# Reading side-chain replacements in a nanobody against a DUF1902 protein

The surface covered by this nanobody spans strands, loops and a helical face of a DUF1902 domain-containing protein from Rhodothermaceae bacterium. It mixes hydrophobic side chains with polar and charged ones. Nothing here was measured: every structure and every effect on binding is a prediction.

Target sequence: MARTYSVTISVYEDGTLAITDSDITGLIIEVSSTEELLAELPRVASELLRLNHGLTDKEIAEAALIPQIIPVDDSVHQQITTALLSLPRQLGACVDHSHSPQYA

Starting nanobody (VHH): EVQLQASGGGFVQPGGSLRLSCAASGATFSPGPSGWFRQAPGKEREFVSAILVGNYELHYYADSVKGRFTISRDNSKNTVYLQMNSLRAEDTATYYCAWSDKGFGSYEDLYWGQGTQVTVSS

Here is the predicted structure of the unmutated complex.
């Protein structure tokens, strides 16, 4: 059974995105684009799940992030949700043993 | 080299208040997040609060302290503050300030100060 963790992503008018609430303790991110967020979020979340929630690498590989985008902006919401849907199970895969796919 | 000095701990009755300070020396704070963790005897170190001053000033709190603790930063003094109100016995711990030059919350990349003791007891 997969563990799920919530992530609230606040989007500002200047394009800044920040994690403003989460079930993952200590998850603090501010970036300037959706691309930066998706590059950093899987790595940082996995590290914190290991350190602050005591998850093993196998449990992290099975975990899923459930995003909420605030405020609602259909364009930004679609970008983030679509990218996470195409990667949601890969969150665990991206963090297994701290390897990126390009190194495997 | 960044060094962080936490101070302001003490003994206080339940319902009381304390203000913790964390001053950086050796260099100015970088733009990454700074904040507070705590560790009670026999427990793992846990996140309390953080402040990130980038394009926006963002404040983060553990659920157990929301509404009671307030974090702030004075960049002219290289100092982060934690105002702790409505203190409870459960807040008793050694409080550590921490700073990251990344903003991603990685504990392996944190700079840690020495702790300051907060004891809440009648």
């Amino acid at each position: 059974m997969a563990r799920t963790y919530s992530v609230t992503i606040s989007v500002y008018e200047d394009g800044t995105l920040a994690i403003t609430d989460s079930d993952i303790t200590g998850l603090i991110i501010e970036v300037s684009s959706t691309e930066e967020l998706l590059a950093e979020l899987p790595r940082v979340a996995s590290e914190l799940l290991r350190l602050n929630h005591g998850l093993t690498d196998k449990e992290i590989a099975e975990a899923a992030l459930i995003p909420q985008i605030i405020p609602v902006d259909d364009s930004v919401h679609q970008q983030i949700t679509t990218a996470l849907l195409s990667l949601p199970r890969q969150l665990g895969a991206c963090v297994d043993h701290s390897h990126s796919p390009q190194y495997a | 080299e960044v060094q962080l000095q936490a101070s302001g701990g003490g003994f206080v009755q339940p319902g009381g208040s304390l203000r913790l300070s964390c001053a950086a020396s050796g260099a100015t704070f970088s733009p990454g997040p700074s904040g507070w963790f705590r560790q009670a005897p026999g427990k793992e170190r846990e996140f309390v609060s953080a402040i990130l001053v980038g394009n926006y000033e963002l404040h983060y709190y553990a659920d157990s302290v929301k509404g009671r603790f307030t974090i702030s930063r004075d960049n002219s003094k290289n100092t982060v503050y934690l105002q702790m109100n409505s203190l409870r016995a459960e807040d008793t711990a050694t409080y550590y300030c921490a700073w990251s030059d990344k903003g991603f919350g990685s504990y392996e990349d944190l700079y840690w100060g020495q702790g300051t003791q907060v004891t809440v007891s009648s």

Residues are numbered sequentially along each chain, without an antibody numbering scheme. Each mutant was built on, and compared with, the template, meaning the best design up to that point. The first template was the starting nanobody, which could not be placed on the target with confidence.

## 1. N55D

This replacement put a negative charge at the binder's Asn55, a CDR2 residue with no reliable contacts in the starting model. N55D was predicted to weaken binding. The mutant's position on the target was also uncertain, so no contact explained the loss, and the template was kept.

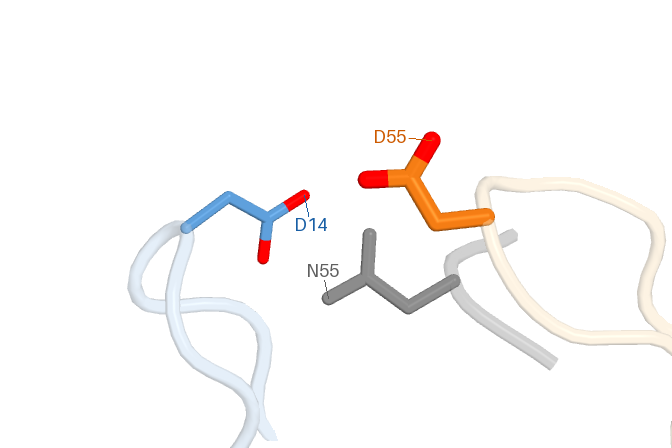
N55D near the target's Asp14, with the old binder overlaid on the new pose and, as in all close-ups, the old side chain gray, the new one orange and target residues blue. Here and below, any dashes link polar atoms that lie close in one sampled model; the discussion ignores those that don't recur across predictions.

## 2. Y56W

The binder's Tyr56, also in CDR2 and without known partners, became the larger tryptophan. The computed call on Y56W was that it was worse. The bigger ring brought no dependable binding mode, and it was discarded.

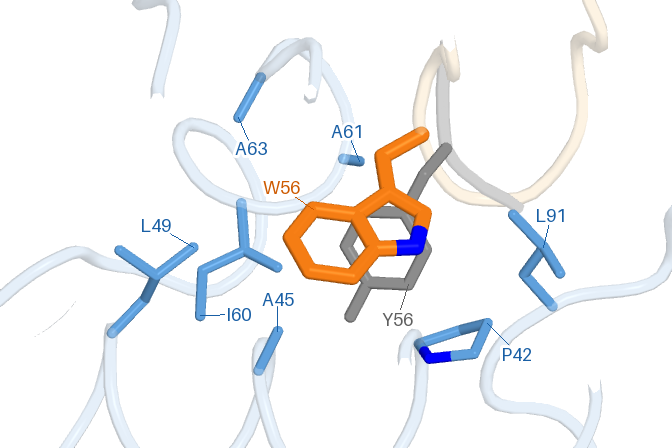
Y56W near the target's Pro42, Ala45, Leu49 and Ile60, with the old binder overlaid on the new pose.

## 3. Y56T+Y107G

Two binder tyrosines, neither yet reliably placed, lost their rings: Tyr56 in CDR2 and Tyr107 in CDR3. In the Y56T+Y107G variant, predicted recognition of the target was poorer. The pose remained unresolved and neither replacement could be blamed individually. Both were dropped.

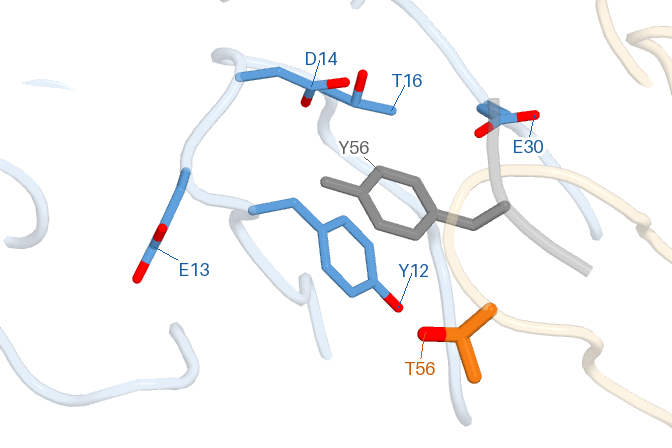
Y56T with the target's Tyr12, Asp14, Thr16 and Glu30.

## 4. Y107L

The binder's Tyr107, still without defined contacts, was changed alone to leucine. There was reason to expect that Y107L made binding neither stronger nor weaker. Leu107 rested against the target's helical Leu51, a reasonable hydrophobic pairing, but this brought no advantage and the template stayed.

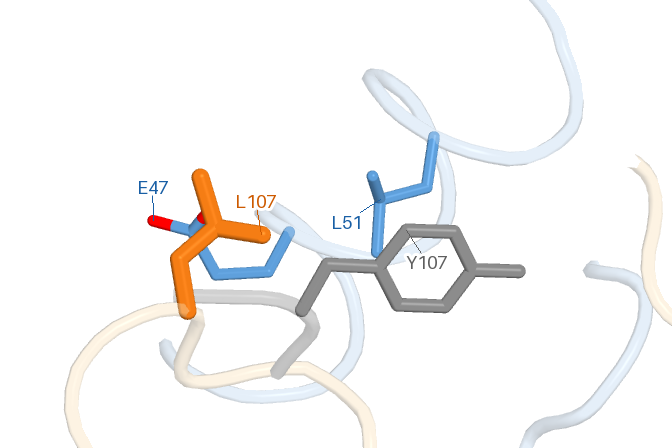
Y107L beside the target's Glu47 and Leu51, with the old binder overlaid on the new pose.

## 5. Y56L

Leucine replaced the binder's unplaced Tyr56, keeping hydrophobic character without the ring or hydroxyl. With Y56L, the binder was expected to bind less avidly. No trustworthy pose emerged to show why, and tyrosine was retained.

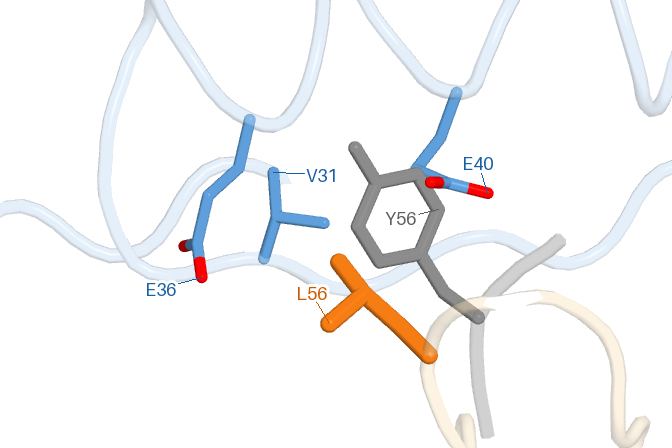
Y56L near the target's Val31, Glu36 and Glu40, with the old binder overlaid on the new pose.

## 6. Y56F+G105R

The binder's Tyr56 lost its hydroxyl, while Gly105 in CDR3 gained a long, positive side chain. Neither had established contacts. After Y56F+G105R, the modelled binder held the target more loosely than the template did. Its placement was again too uncertain to interpret, and the pair was set aside.

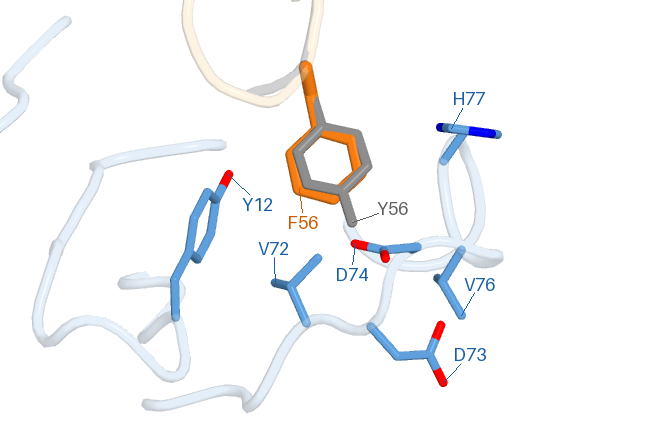
Y56F near the target's Tyr12, Val72, Asp74 and His77, with the old binder overlaid on the new pose.

## 7. G105M

The binder's Gly105, with no assigned partner, became methionine. G105M was predicted to improve binding, and it entered the template.

The nanobody now had a credible pose. Met105 packed against the target's loop residue Ile28, and their backbones formed a hydrogen bond. Glycine permits many backbone conformations, so a side chain may have helped to settle CDR3 while also supplying a hydrophobic contact.

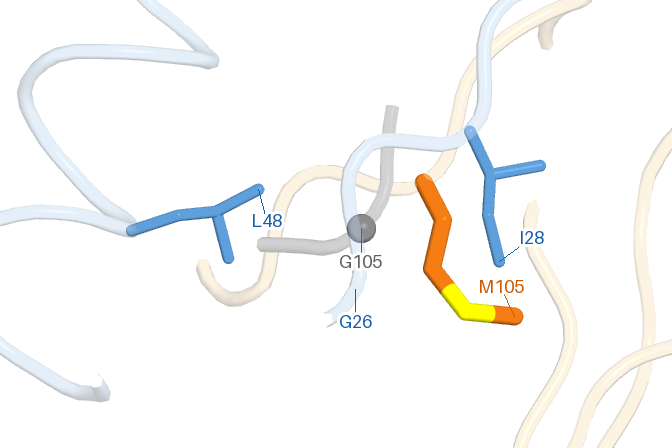
G105M with the target's Gly26, Ile28 and Leu48.

## 8. P33V+G54R

The binder's Pro33 in CDR1 lay against the target's Ile28, and its Gly54 in CDR2 only grazed the target's Glu30. They became valine and arginine. The computed call on P33V+G54R was that it was better, and both were carried forward.

Val33 hardly reached Ile28, whereas Arg54 packed on Glu30 and hydrogen-bonded to its backbone. The binder's Leu52 gained the target's Ile29, and its Leu58 gained Ala18 and Ile28. In exchange, binder Met105 lost its packing and Tyr60 its bond to the backbone of target Ile19. A closer CDR2 fit may explain the gain, but neither replacement was tested alone.

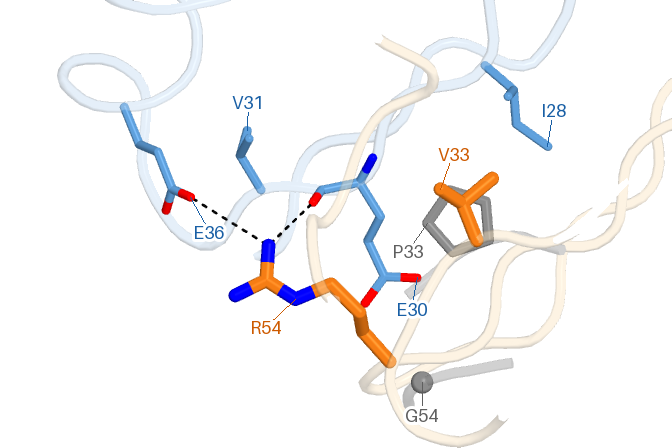
G54R and P33V with the target's Ile28, Glu30, Val31 and Glu36, the old binder overlaid on the new pose.

## 9. L52K+Y56F

The binder's Leu52 in CDR2 covered the target's Ile28, Ile29 and Glu30. Its Tyr56 packed on the target's Tyr12, Asp14, Thr16 and Glu30, hydrogen-bonding to Asp14 and, through its own backbone, to Glu30. In the L52K+Y56F variant, predicted recognition was far poorer.

The pose could no longer be trusted. Placing a charge against isoleucines and removing a hydroxyl from beside an aspartate could each have been costly. Neither replacement was kept.

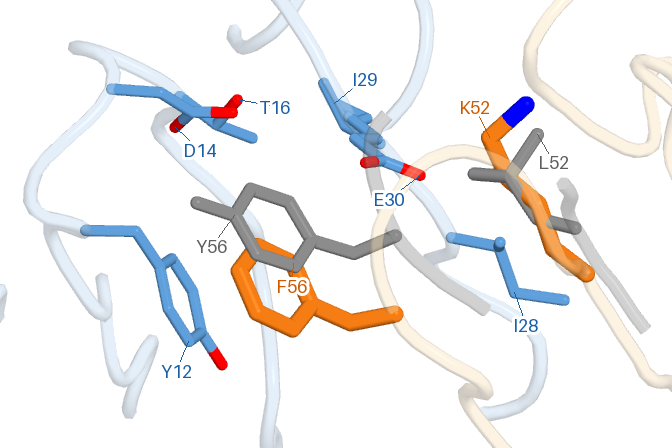
Y56F and L52K with the target's Tyr12, Asp14, Thr16, Ile28, Ile29 and Glu30.

## 10. Y56R+Y107F

Arginine replaced the binder's Tyr56 at the target's Tyr12 and Asp14. Phenylalanine replaced its Tyr107, which packed on the target's Leu48 and Leu51 and hydrogen-bonded to Glu47 and Asn52. There was reason to expect that Y56R+Y107F made binding weaker.

Arg56 still touched Tyr12, formed a salt bridge with Asp14 and bonded to Thr16, but left Glu30. Phe107 lost the leucine packing and had only a backbone-mediated bond to Asn52. The salt bridge apparently did not repay these losses, so the template stood.

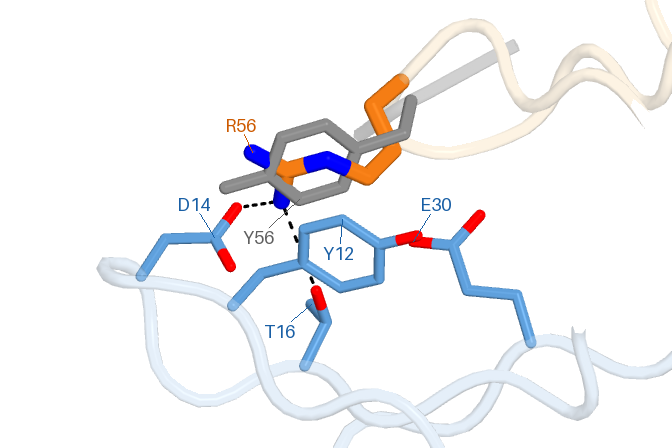
Y56R with the target's Tyr12, Asp14, Thr16 and Glu30.

## 11. G103F

The binder's Gly103 in CDR3, which made a backbone-to-backbone hydrogen bond with the target's Glu30, became phenylalanine. With G103F, the binder was expected to bind much as before.

The bond survived and the ring found no partner. Elsewhere, framework contacts grew while some CDR2 contacts disappeared. The position seemed to work through its main chain, and glycine was retained.

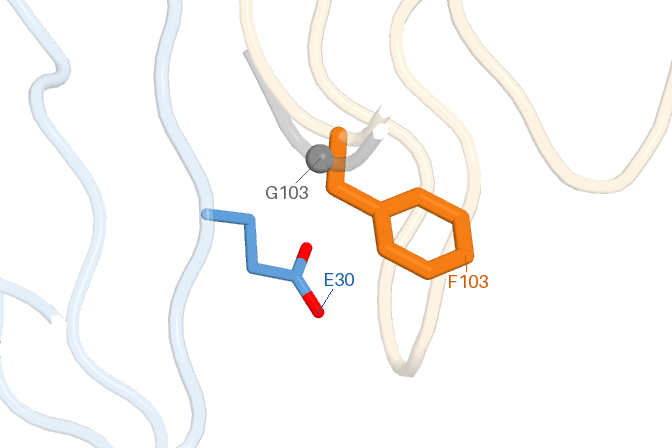
G103F beside the target's Glu30.

## 12. L58Y

The binder's Leu58 in CDR2, resting on the target's Ala18 and Ile28, became tyrosine. After L58Y, the modelled binder held on more tightly than the template did, and this mutant became the new template.

Tyr58 spread across the target's strand residues Tyr12, Ala18, Thr20 and Glu30, and hydrogen-bonded to Glu30. Alanine's small side chain probably left room for a broad ring. In the binder's framework, Phe47 gained the target's Ile28 and Tyr60 regained the Ile19 backbone, although other contacts went, including the bond from binder Arg54 to Glu30.

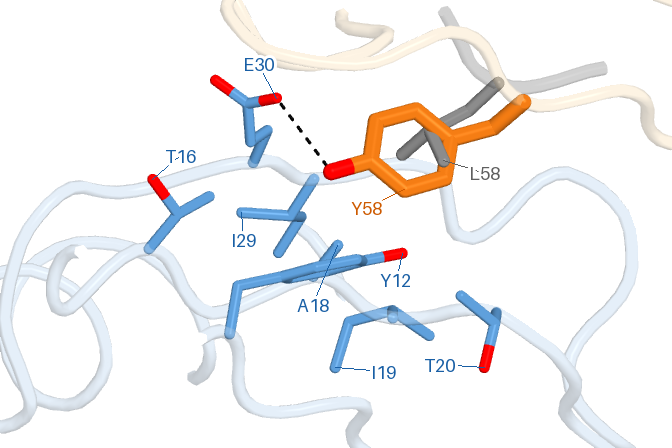
L58Y with the target's Tyr12, Ala18, Thr20 and Glu30.

## 13. Y56N+E108Y

The binder's Tyr56 lay over the target's Tyr12, Asp14 and Thr16, while Glu108 in CDR3 sat near the like-charged target Glu47. They became asparagine and tyrosine. Y56N+E108Y was predicted to weaken binding greatly.

Tyr108 removed the charge conflict and packed on Glu47. Asn56 kept Tyr12 and its backbone bond to Glu30, but lost Asp14 and Thr16. That loss was a plausible cause, though Tyr108 was never assessed separately. Both were rejected.

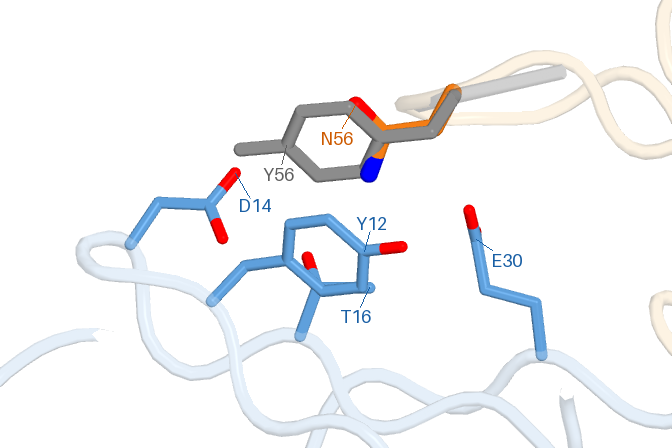
Y56N with the target's Tyr12, Asp14, Thr16 and Glu30.

## 14. L52W

The binder's Leu52, on the target's Ile28, Ile29 and Glu30, was enlarged to tryptophan. The computed call on L52W was that it was worse.

Trp52 touched the same residues, but binder Phe47 left the target's Gly26 and Ile28, and binder Asn55 lost its bond to Thr16. A new salt bridge from binder Lys66 to target Asp21 did not compensate. The bulky ring may have displaced its neighbors, and leucine stayed.

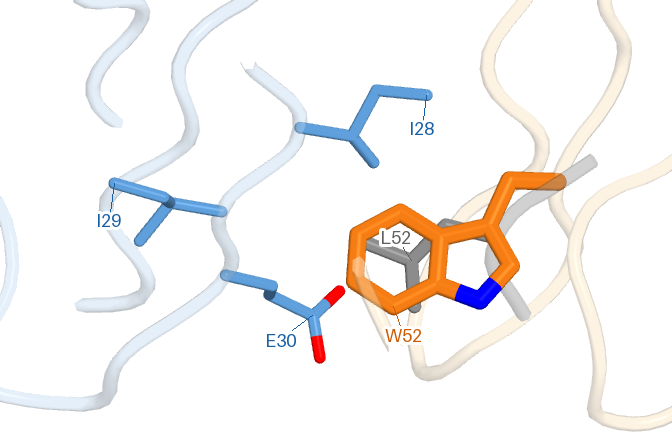
L52W with the target's Ile28, Ile29 and Glu30.

## 15. N55K+F104Y

The binder's Asn55 hydrogen-bonded to the target's Thr16, packed on Glu30 and bonded to it through its backbone. Its Phe104 in CDR3 packed on the target's Ile29 and Val44. In the N55K+F104Y variant, predicted recognition was essentially intact.

Lys55 traded the Thr16 bond and Glu30 packing for a salt bridge with Asp14, and Tyr104 kept the same partners. With no net benefit, the template was unchanged.

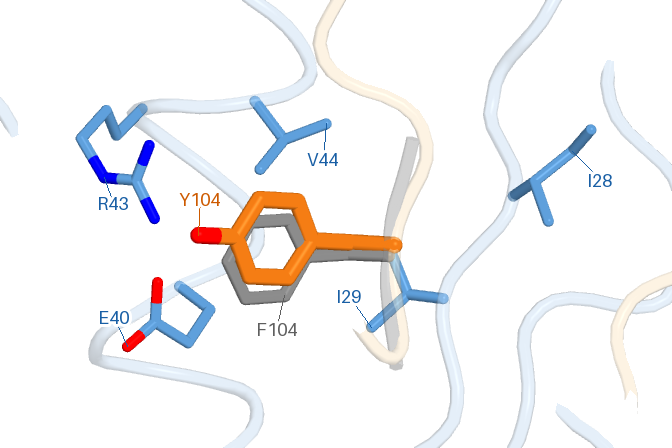
F104Y with the target's Ile29, Glu40, Arg43 and Val44.

## 16. Y58F+F104L

The binder's Tyr58 lost the hydroxyl that bonded to the target's Glu30, and Phe104, on Ile29 and Val44, became leucine. There was reason to expect that Y58F+F104L left binding neither stronger nor weaker.

Phe58 preserved the ring's packing, while Leu104 kept its partners and added the target's Glu40. This suggested that the ring at 58 mattered more than its hydroxyl, although the two changes could have offset each other. Neither was adopted.

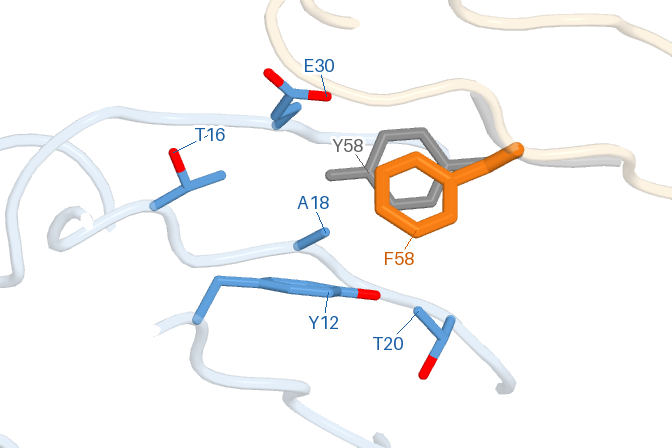
Y58F with the target's Tyr12, Ala18, Thr20 and Glu30.

## 17. F104Y

The binder's Phe104, against the target's Ile29 and Val44, became tyrosine on its own. With F104Y, the binder was expected to bind about as avidly as before. The packing persisted and the hydroxyl made no hydrogen bond to the target, so it seemed merely tolerated. Phenylalanine remained.

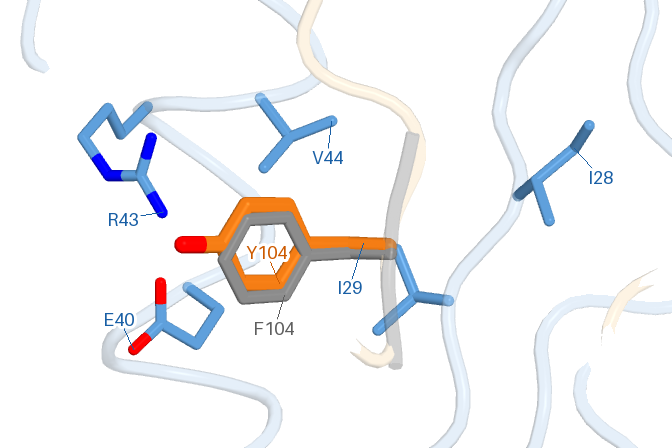
F104Y alone, with the target's Ile28, Ile29 and Val44.

## 18. N55K

The binder's Asn55, touching the target's Thr16 and Glu30, became lysine on its own. After N55K, the modelled binder held on about as tightly as the template did.

Lys55 again paired with Asp14 and kept the backbone bond to Glu30. Surface salt bridges compete with water, and this one probably only offset the contacts surrendered. Asparagine was kept.

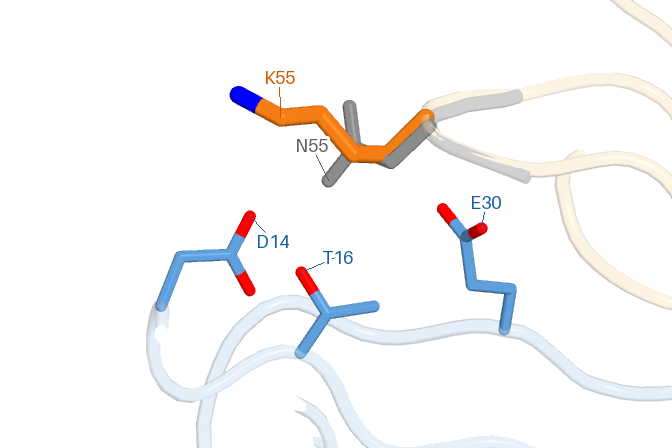
N55K with the target's Asp14, Thr16 and Glu30.

## 19. R54L+S106N

The binder's Arg54 packed on the target's Glu30, and its Ser106 in CDR3 hydrogen-bonded to the target's Glu47. They became leucine and asparagine. R54L+S106N was predicted to weaken binding sharply.

Leu54 kept Glu30 and added Tyr12, but Asn106 lost the bond and only brushed the target's Arg43. Binder Leu52 left Ile29 and Glu30, and Gly103 lost its backbone bond. The damage thus seemed to reach both loops, with neither replacement isolated as the cause. The template was retained.

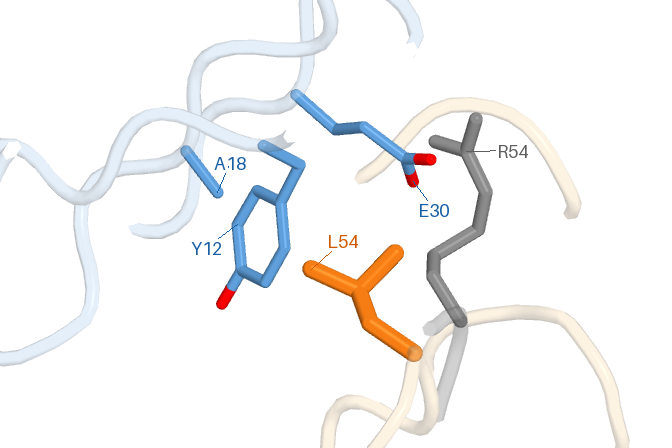
R54L with the target's Tyr12, Ala18 and Glu30, the old binder overlaid on the new pose.

## The resulting design

The best design was mutant 12, carrying P33V+G54R+L58Y+G105M. It was predicted to bind far better than the starting nanobody, with moderate confidence in the modelled interface.

Final sequence: EVQLQASGGGFVQPGGSLRLSCAASGATFSPGVSGWFRQAPGKEREFVSAILVRNYEYHYYADSVKGRFTISRDNSKNTVYLQMNSLRAEDTATYYCAWSDKGFMSYEDLYWGQGTQVTVSS

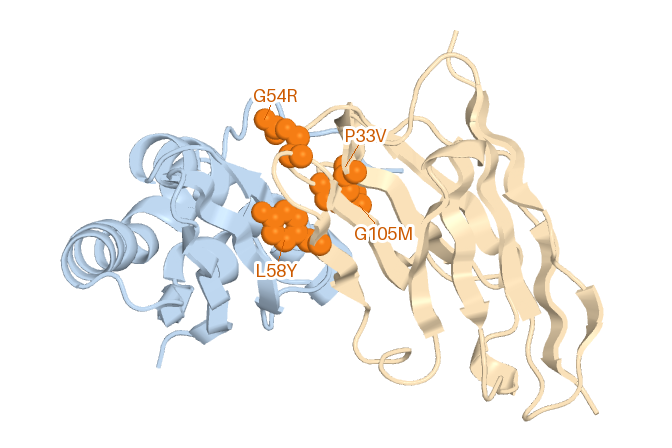
The final complex, with the target pale blue, the binder pale orange and side chains that differ from the start shown as orange spheres.

## What this target wants from a binder

The predictions favored a binder centered on the target's Ile28 to Glu30. CDR3 met this stretch through the backbones of Gly103 and Met105, with methionine adding packing. Leu52 covered it from CDR2, supported by framework Phe47 and Tyr60 at Ile28. Arg54 lay against Glu30, though its benefit was seen only together with Val33.

On the neighboring strands, the models favored an aromatic ring at binder position 58, over the target's Ala18, and tyrosine at 56, reaching Tyr12 and Asp14. Every mutant that replaced Tyr56 fared worse, although most carried a second change. Position 55 accepted asparagine or lysine.

Toward the helix, binder position 104 suited a hydrophobic or aromatic side chain against the target's Val44. The small, polar Ser106 bonded to the target's Glu47, and Tyr107 lay on its Leu48 and Leu51.

The predictions argued against extra bulk at binder position 52 and, less directly, against charge there or disturbing Arg54 and Ser106 together. New salt bridges brought no predicted gain when they came at the expense of existing packing and hydrogen bonds.